Interviewer: How does a small helical protein grip a surface where exposed carboxylates and lysines lie beside hydrophobic side chains? That is the problem at this site on coactosin-like protein from Mytilus.

The target sequence, possibly a single domain of the protein, is MEFTGFRKIAILDDQEAVTIAYKDVRDDHTDTKWLLLKYSAENKIVLHWTGSDCGKFFAKFTDKVRLFAFIRLDFEEKGPETIKRTKFVLLSWIGQDVANEKRQRVHGDRECIKSVIKDYDCELCLYEETGIDEKLILQKVEEAETK

The starting design, a 68-residue minibinder, is NPNLTPAERARELALFYLRRQLEILDHILGAWRRAPPGSPEGEELEPTPEQLEDYNAVIRRIEAVAAQ

Designer: Burying a polar group costs it water, so it needs a partner, while nonpolar groups need a snug fit. Every structure and binding effect here, however reasonable, is computed rather than measured.

Interviewer: Take E44Y, in the binder's second helix. Glu44 lies against target Lys38, making a salt bridge and a backbone hydrogen bond.

Designer: The predicted loss is large. Tyr44 finds no lasting contact, and binder Glu41 loses hold of target Ser40 and Lys44. A bulky ring probably cannot reproduce the polar fit along this strand.

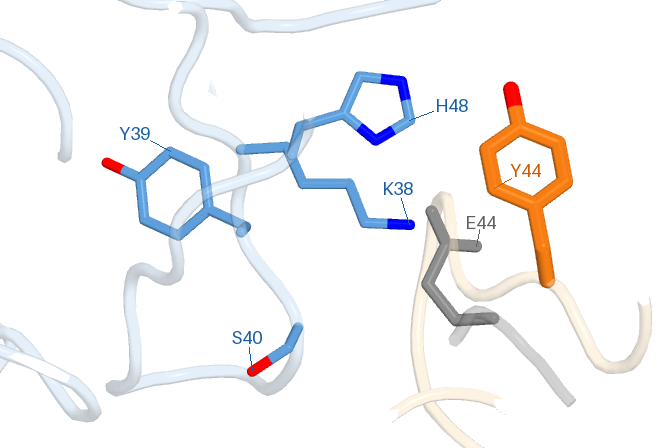
E44Y near target Lys38, Tyr39, Ser40 and His48, with the old side chain gray, the new one orange and target residues blue. Dashes in these pictures mark polar contacts in a single prediction; some don't hold up in repeat predictions, and the text doesn't count them.

Interviewer: What about E41R? That glutamate hydrogen-bonds to target Ser40 and pairs with target Lys44.

Designer: It is predicted to impair binding severely. Arg41 pairs with target Asp13 instead, and binder Leu45 leaves Ser40. Reversing the charge beside a lysine seems to cost more than the new pair returns.

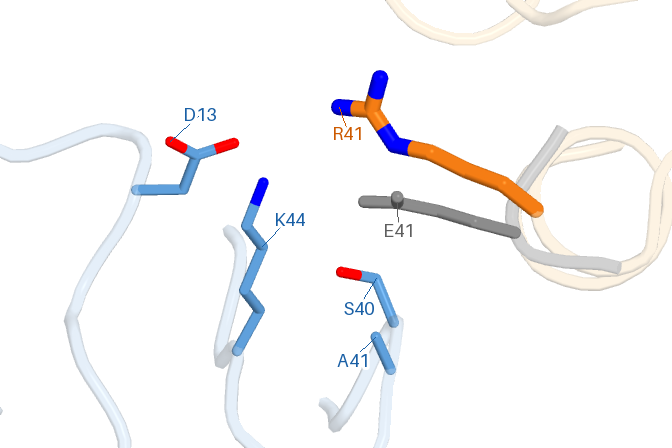
E41R with target Asp13, Ser40, Ala41 and Lys44.

Interviewer: Next is Y17L/Y55W. Tyr17, in the first helix, hydrogen-bonds to target Asp27 and rests on His29 and Thr30. Tyr55, in the third, grazes target Trp49.

Designer: The pair is expected to hurt badly. The binder shifts, Leu17 only brushes target Asp24, and Trp55 still just skims Trp49. Leucine may suit that polar loop poorly, but either substitution could be responsible.

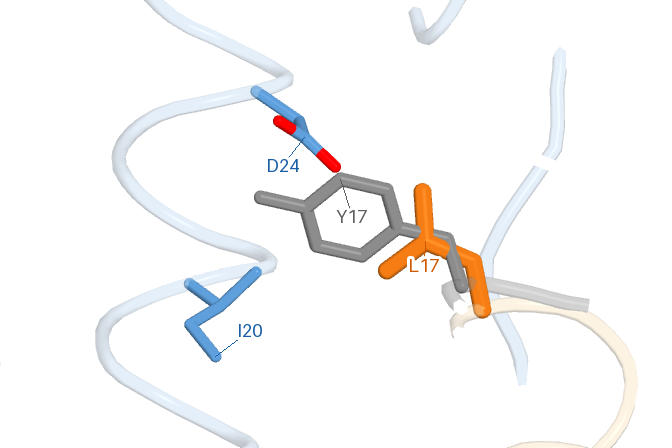
Y17L near target Ile20 and Asp24, with the old binder overlaid on the new pose.

Interviewer: And I28Q? Ile28, in the first helix, sits against the target strand at Leu47, His48 and Trp49.

Designer: A large predicted loss, and the binder cannot be placed with confidence. I infer that glutamine lacks the compact nonpolar shape that fits there.

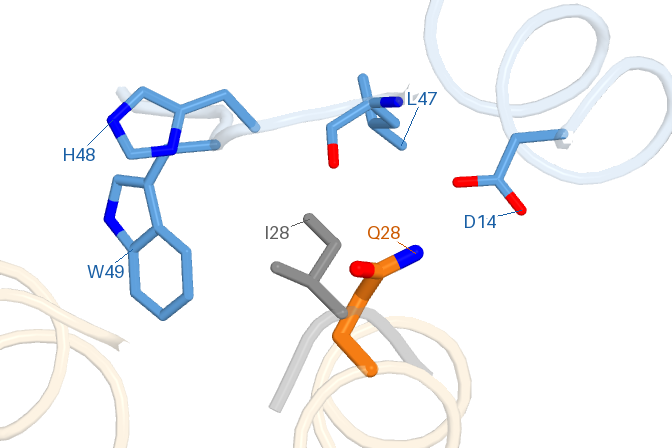
I28Q overlaid on the earlier pose, with target Asp14, Leu47, His48 and Trp49.

Interviewer: Y17R/V58L again replaces the tyrosine on the target's Asp27 loop, along with a third-helix valine that has no regular partner.

Designer: This mutant is predicted to improve binding and becomes the parent sequence. Arg17 forms a salt bridge with Asp27 while still lying on His29 and Thr30, and binder Gln21 gains a hydrogen bond to target Thr32. Leu58 stays unengaged. Arginine complements an acidic loop, but the contacts cannot tell us which substitution earns the gain.

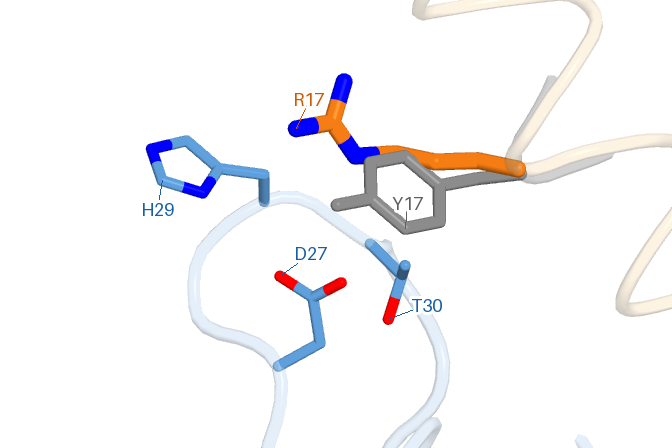
Y17R with target Asp27, His29 and Thr30.

Interviewer: What does L45S do? Leu45, in the second helix, leans on target Ser40.

Designer: It is expected to hurt considerably. Ser45 has no stable contact and the binder moves, so the parent sequence stays. Leucine's bulk probably helps seat this helix.

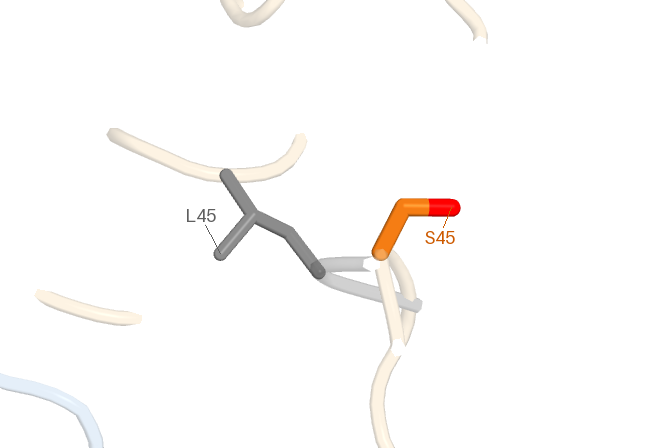
L45S with the old binder overlaid on the new pose and no target residue near enough to draw.

Interviewer: I28L puts an isomer in place of the isoleucine on target Leu47, His48 and Trp49.

Designer: The predicted loss is severe, with no reliable placement of the binder. Hydrophobicity alone apparently is not enough. Isoleucine branches closer to the backbone than leucine does, and that shape may be what fits.

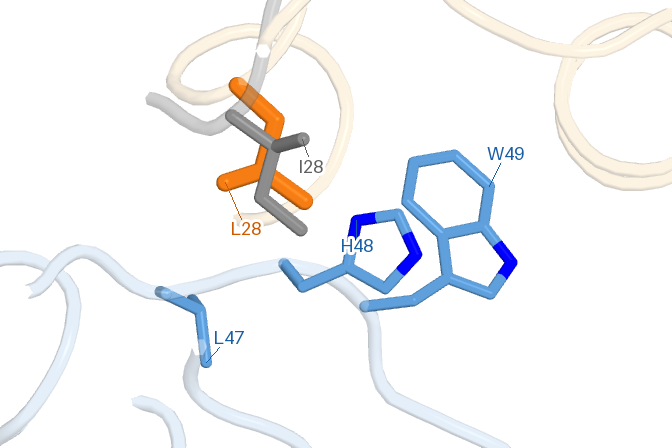
I28L with target Leu47, His48 and Trp49.

Interviewer: Consider G42A/Q51E. Gly42, in the second helix, has no persistent contact. Gln51, in the third, hydrogen-bonds to the backbone of target His48 and rests on Trp49.

Designer: Together they are predicted to impair binding greatly. The binder adopts another pose, with Ala42 unengaged and Glu51 hydrogen-bonding to His48 but off its backbone. Losing the amide could matter, as could adding a methyl at position 42.

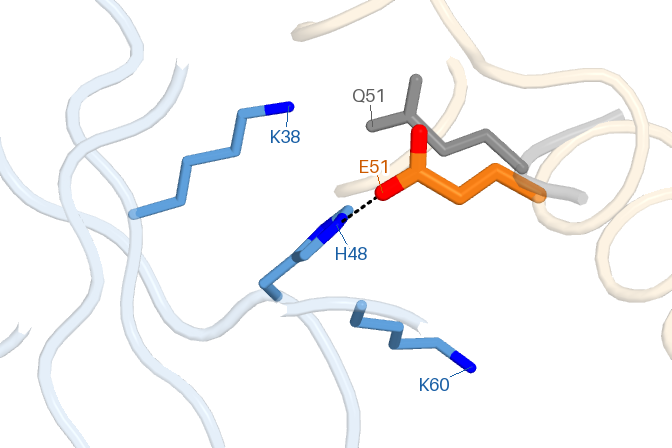
Q51E with target Lys38, His48 and Lys60, the old binder overlaid on the new pose.

Interviewer: How about E44N, at the glutamate that holds target Lys38 by charge and a backbone hydrogen bond?

Designer: Predicted binding is essentially unchanged, and the parent sequence stands. Asn44 keeps that backbone bond and adds hydrogen bonds to Lys38 and the backbone of target Tyr39 and Ser40. These seem to make up for the salt bridge, as tyrosine could not.

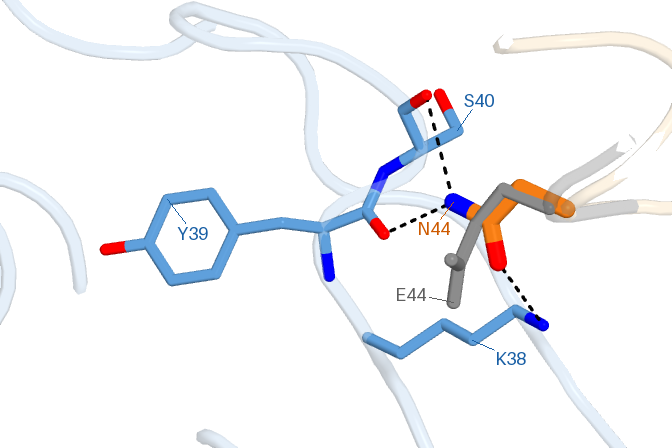
E44N with target Lys38, Tyr39 and Ser40.

Interviewer: Now R17A/L45F. Arg17 pairs with target Asp27 and covers His29 and Thr30, while Leu45 touches Ser40.

Designer: That is a predicted loss. Ala17 reaches only Thr30. Phe45 contacts target Lys38 and Ser40, but binder Glu41 loses its hydrogen bond to Ser40. Thinner loop coverage or crowding by the ring might explain it.

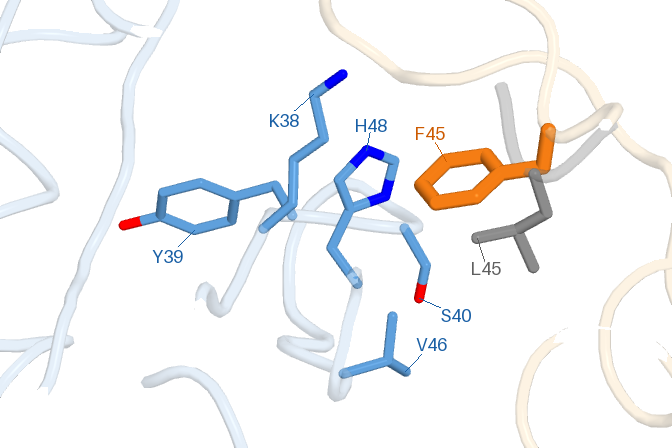
L45F with target Lys38, Tyr39, Ser40, Val46 and His48.

Interviewer: R20A/H27R changes the first helix. Arg20 lies on target Ile20 and forms salt bridges with Asp24 and Asp27. His27 hydrogen-bonds to target Asp14 and touches Glu16 and Ala17.

Designer: Expect it to hurt a great deal. The modelled binder sits differently, Ala20 holds nothing, and Arg27 hardly reaches Asp14. Both grips on this acidic stretch weaken at once, so their shares are unknown.

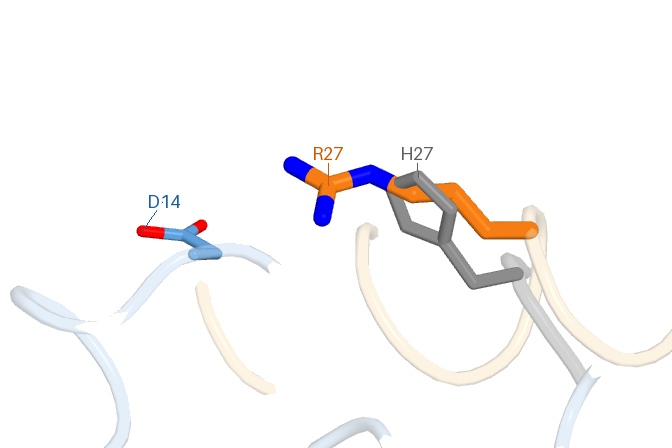
H27R near target Asp14, with the old binder overlaid on the new pose.

Interviewer: What of L25W? In the parent sequence, this first-helix leucine just grazes target Thr50.

Designer: It brings a predicted gain and is carried forward. Trp25 settles against target Trp49, and binder Gln51 adds a hydrogen bond to His48, although Glu50 loses a salt bridge to target Lys56. The broad indole probably covers aromatic surface that leucine leaves open.

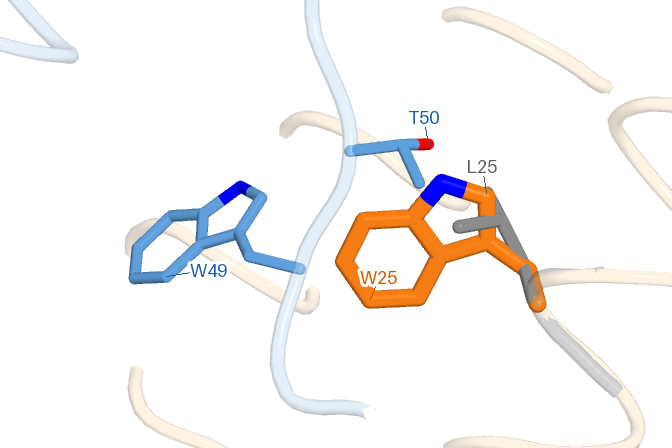
L25W with target Trp49 and Thr50.

Interviewer: Next, A31D/R61Q. Binder Ala31, in the first helix, brushes target Asp13, and Arg61, in the third, pairs with target Asp31.

Designer: No real change is predicted, so neither is kept. The binder's new Asp31 touches target Val46 and Asp14, close to the latter's like charge, and Gln61 has no regular partner. These positions look forgiving, though opposing effects could cancel.

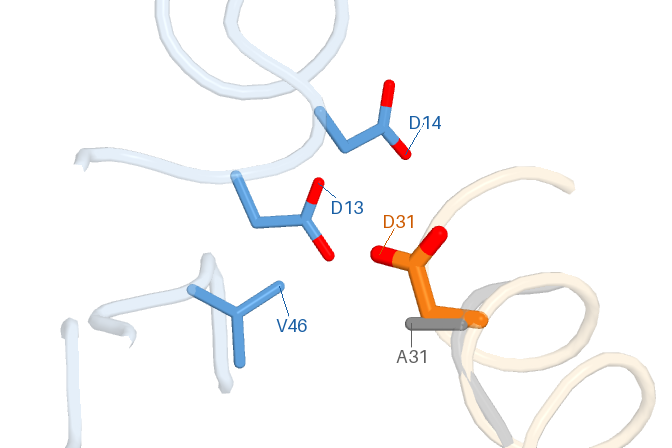
A31D with target Asp13, Asp14 and Val46.

Interviewer: And R17T alone, at the arginine on target Asp27, His29 and Thr30?

Designer: Binding is expected to stay about level, and Arg17 remains. Thr17 touches only Thr30, while binder Leu13 picks up His29. The salt bridge therefore looks dispensable, a reason not to credit it with the earlier predicted gain.

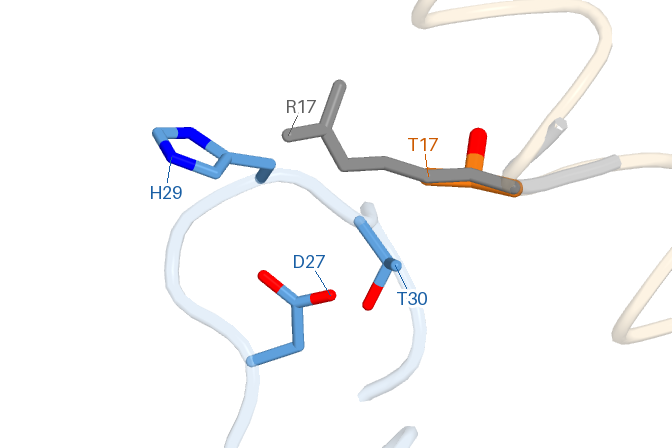
R17T with target Asp27, His29 and Thr30.

Interviewer: What about Q51E by itself? Gln51 now hydrogen-bonds to target His48, including its backbone, and lies on Trp49.

Designer: It is predicted to impair binding sharply. Glu51 retains a bond to His48 but loses the backbone and Trp49, and the binder shifts. An amide can donate a hydrogen bond to a backbone carbonyl and a carboxylate cannot, which plausibly explains both mutants carrying Glu51.

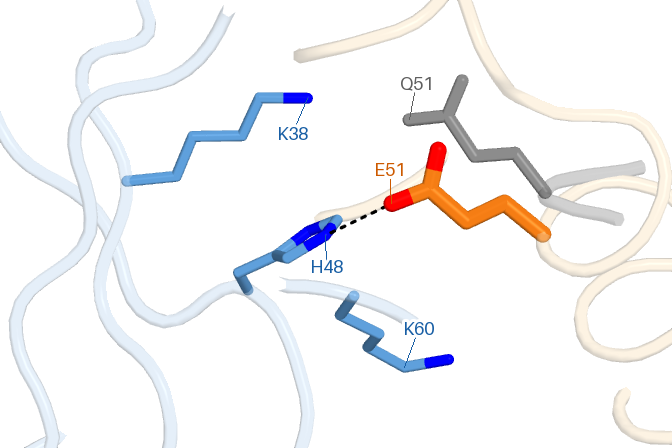
Q51E alone with target Lys38, His48 and Lys60, the old binder overlaid on the new pose.

Interviewer: R20F/I28L replaces the arginine spanning target Ile20, Asp24 and Asp27, and the isoleucine on Leu47, His48 and Trp49.

Designer: The result is a large predicted loss with no dependable pose. Phenylalanine cannot form salt bridges, but I28L alone has a similar effect, so this says little about position 20.

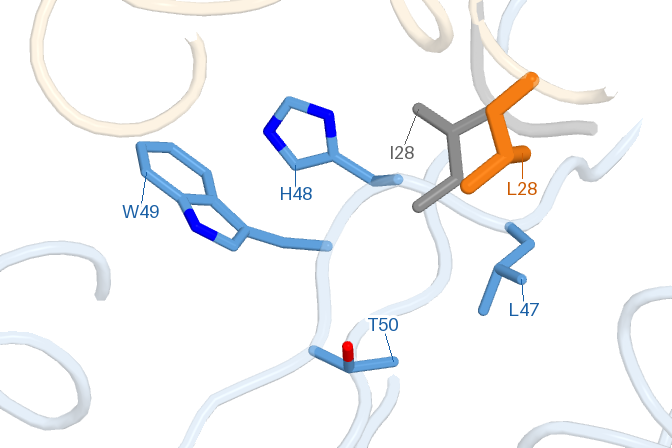
I28L overlaid on the earlier pose, with target Leu47, His48, Trp49 and Thr50.

Interviewer: Take A31Q/R34K. Ala31 skims target Asp13, and Arg34, further along the same helix, forms a salt bridge with it.

Designer: The prediction hardly moves, and the parent sequence is retained. Gln31 brushes target Asp13, Asp14 and Val46, and Lys34 only grazes Asp13. That salt bridge may be too exposed to water to contribute much.

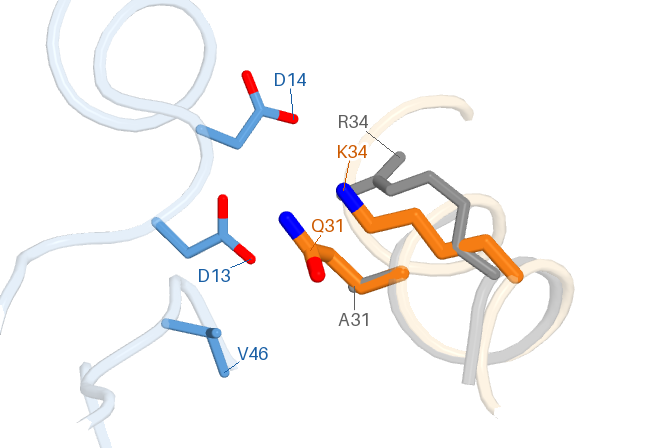
A31Q/R34K with target Asp13, Asp14 and Val46.

Interviewer: And I24V? Ile24, in the first helix, meets the target helix at Ile20, Ala21 and Asp24.

Designer: It is expected neither to help nor to hurt appreciably, and is not adopted. Val24 keeps Ile20 and Ala21, though binder Arg17 loses its salt bridge and Gln21 its hydrogen bond. The smaller branched side chain seems to preserve the packing that matters.

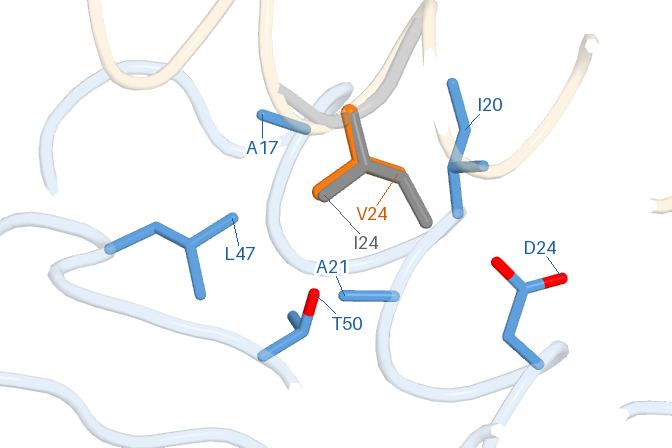
I24V with target Ala17, Ile20, Ala21, Asp24, Leu47 and Thr50.

Interviewer: What happens with I28W, at the isoleucine against target Leu47, His48 and Trp49?

Designer: A heavy loss is predicted, and no convincing pose emerges. The indole is probably too large for a space that appears to suit isoleucine closely.

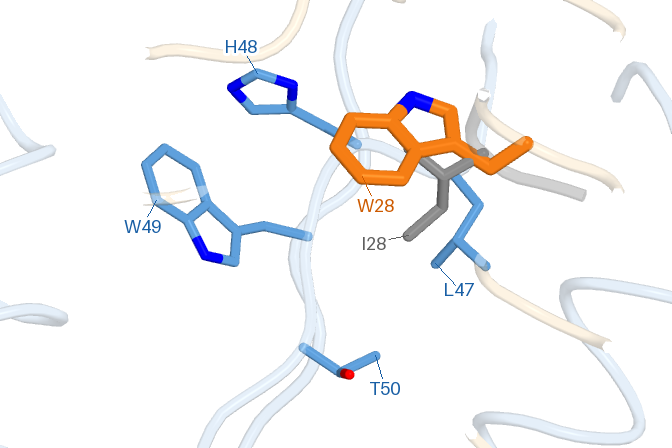
I28W overlaid on the earlier pose, with target Leu47, His48, Trp49 and Thr50.

Interviewer: Which design comes out best overall?

Designer: The one carrying Y17R/L25W/V58L, which is predicted to bind better than the start and has a confidently modelled interface.

Its sequence is NPNLTPAERARELALFRLRRQLEIWDHILGAWRRAPPGSPEGEELEPTPEQLEDYNALIRRIEAVAAQ

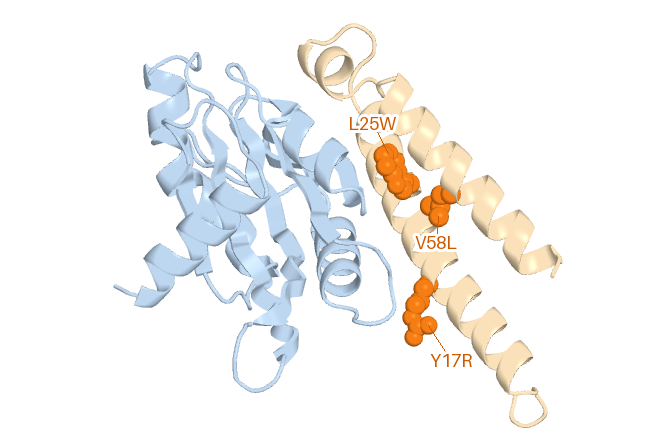
The final complex, with the target pale blue, the binder pale orange and side chains differing from the start as orange spheres.

Interviewer: So what does this target want from a binder?

Designer: The predictions favor close packing on the target strand from Leu47 to Trp49, with the binder supplying isoleucine at 28, tryptophan at 25 and a glutamine amide at 51. Along the target's Lys38 to Lys44 stretch, they favor Glu41, the bulk of Leu45, and a hydrogen-bonding glutamate or asparagine at 44. Against the target helix, binder position 24 takes isoleucine or valine, and Arg20 and His27 seem worth keeping, though neither is changed alone. Position 17 accepts arginine or threonine, and 31, 34 and 61 appear tolerant.

The predictions argue against glutamine, leucine or tryptophan at 28, a carboxylate at 51, a positive charge at 41, tyrosine at 44 and serine at 45. Several salt bridges appear expendable, so the binder should be built around shape and well-placed hydrogen bonds.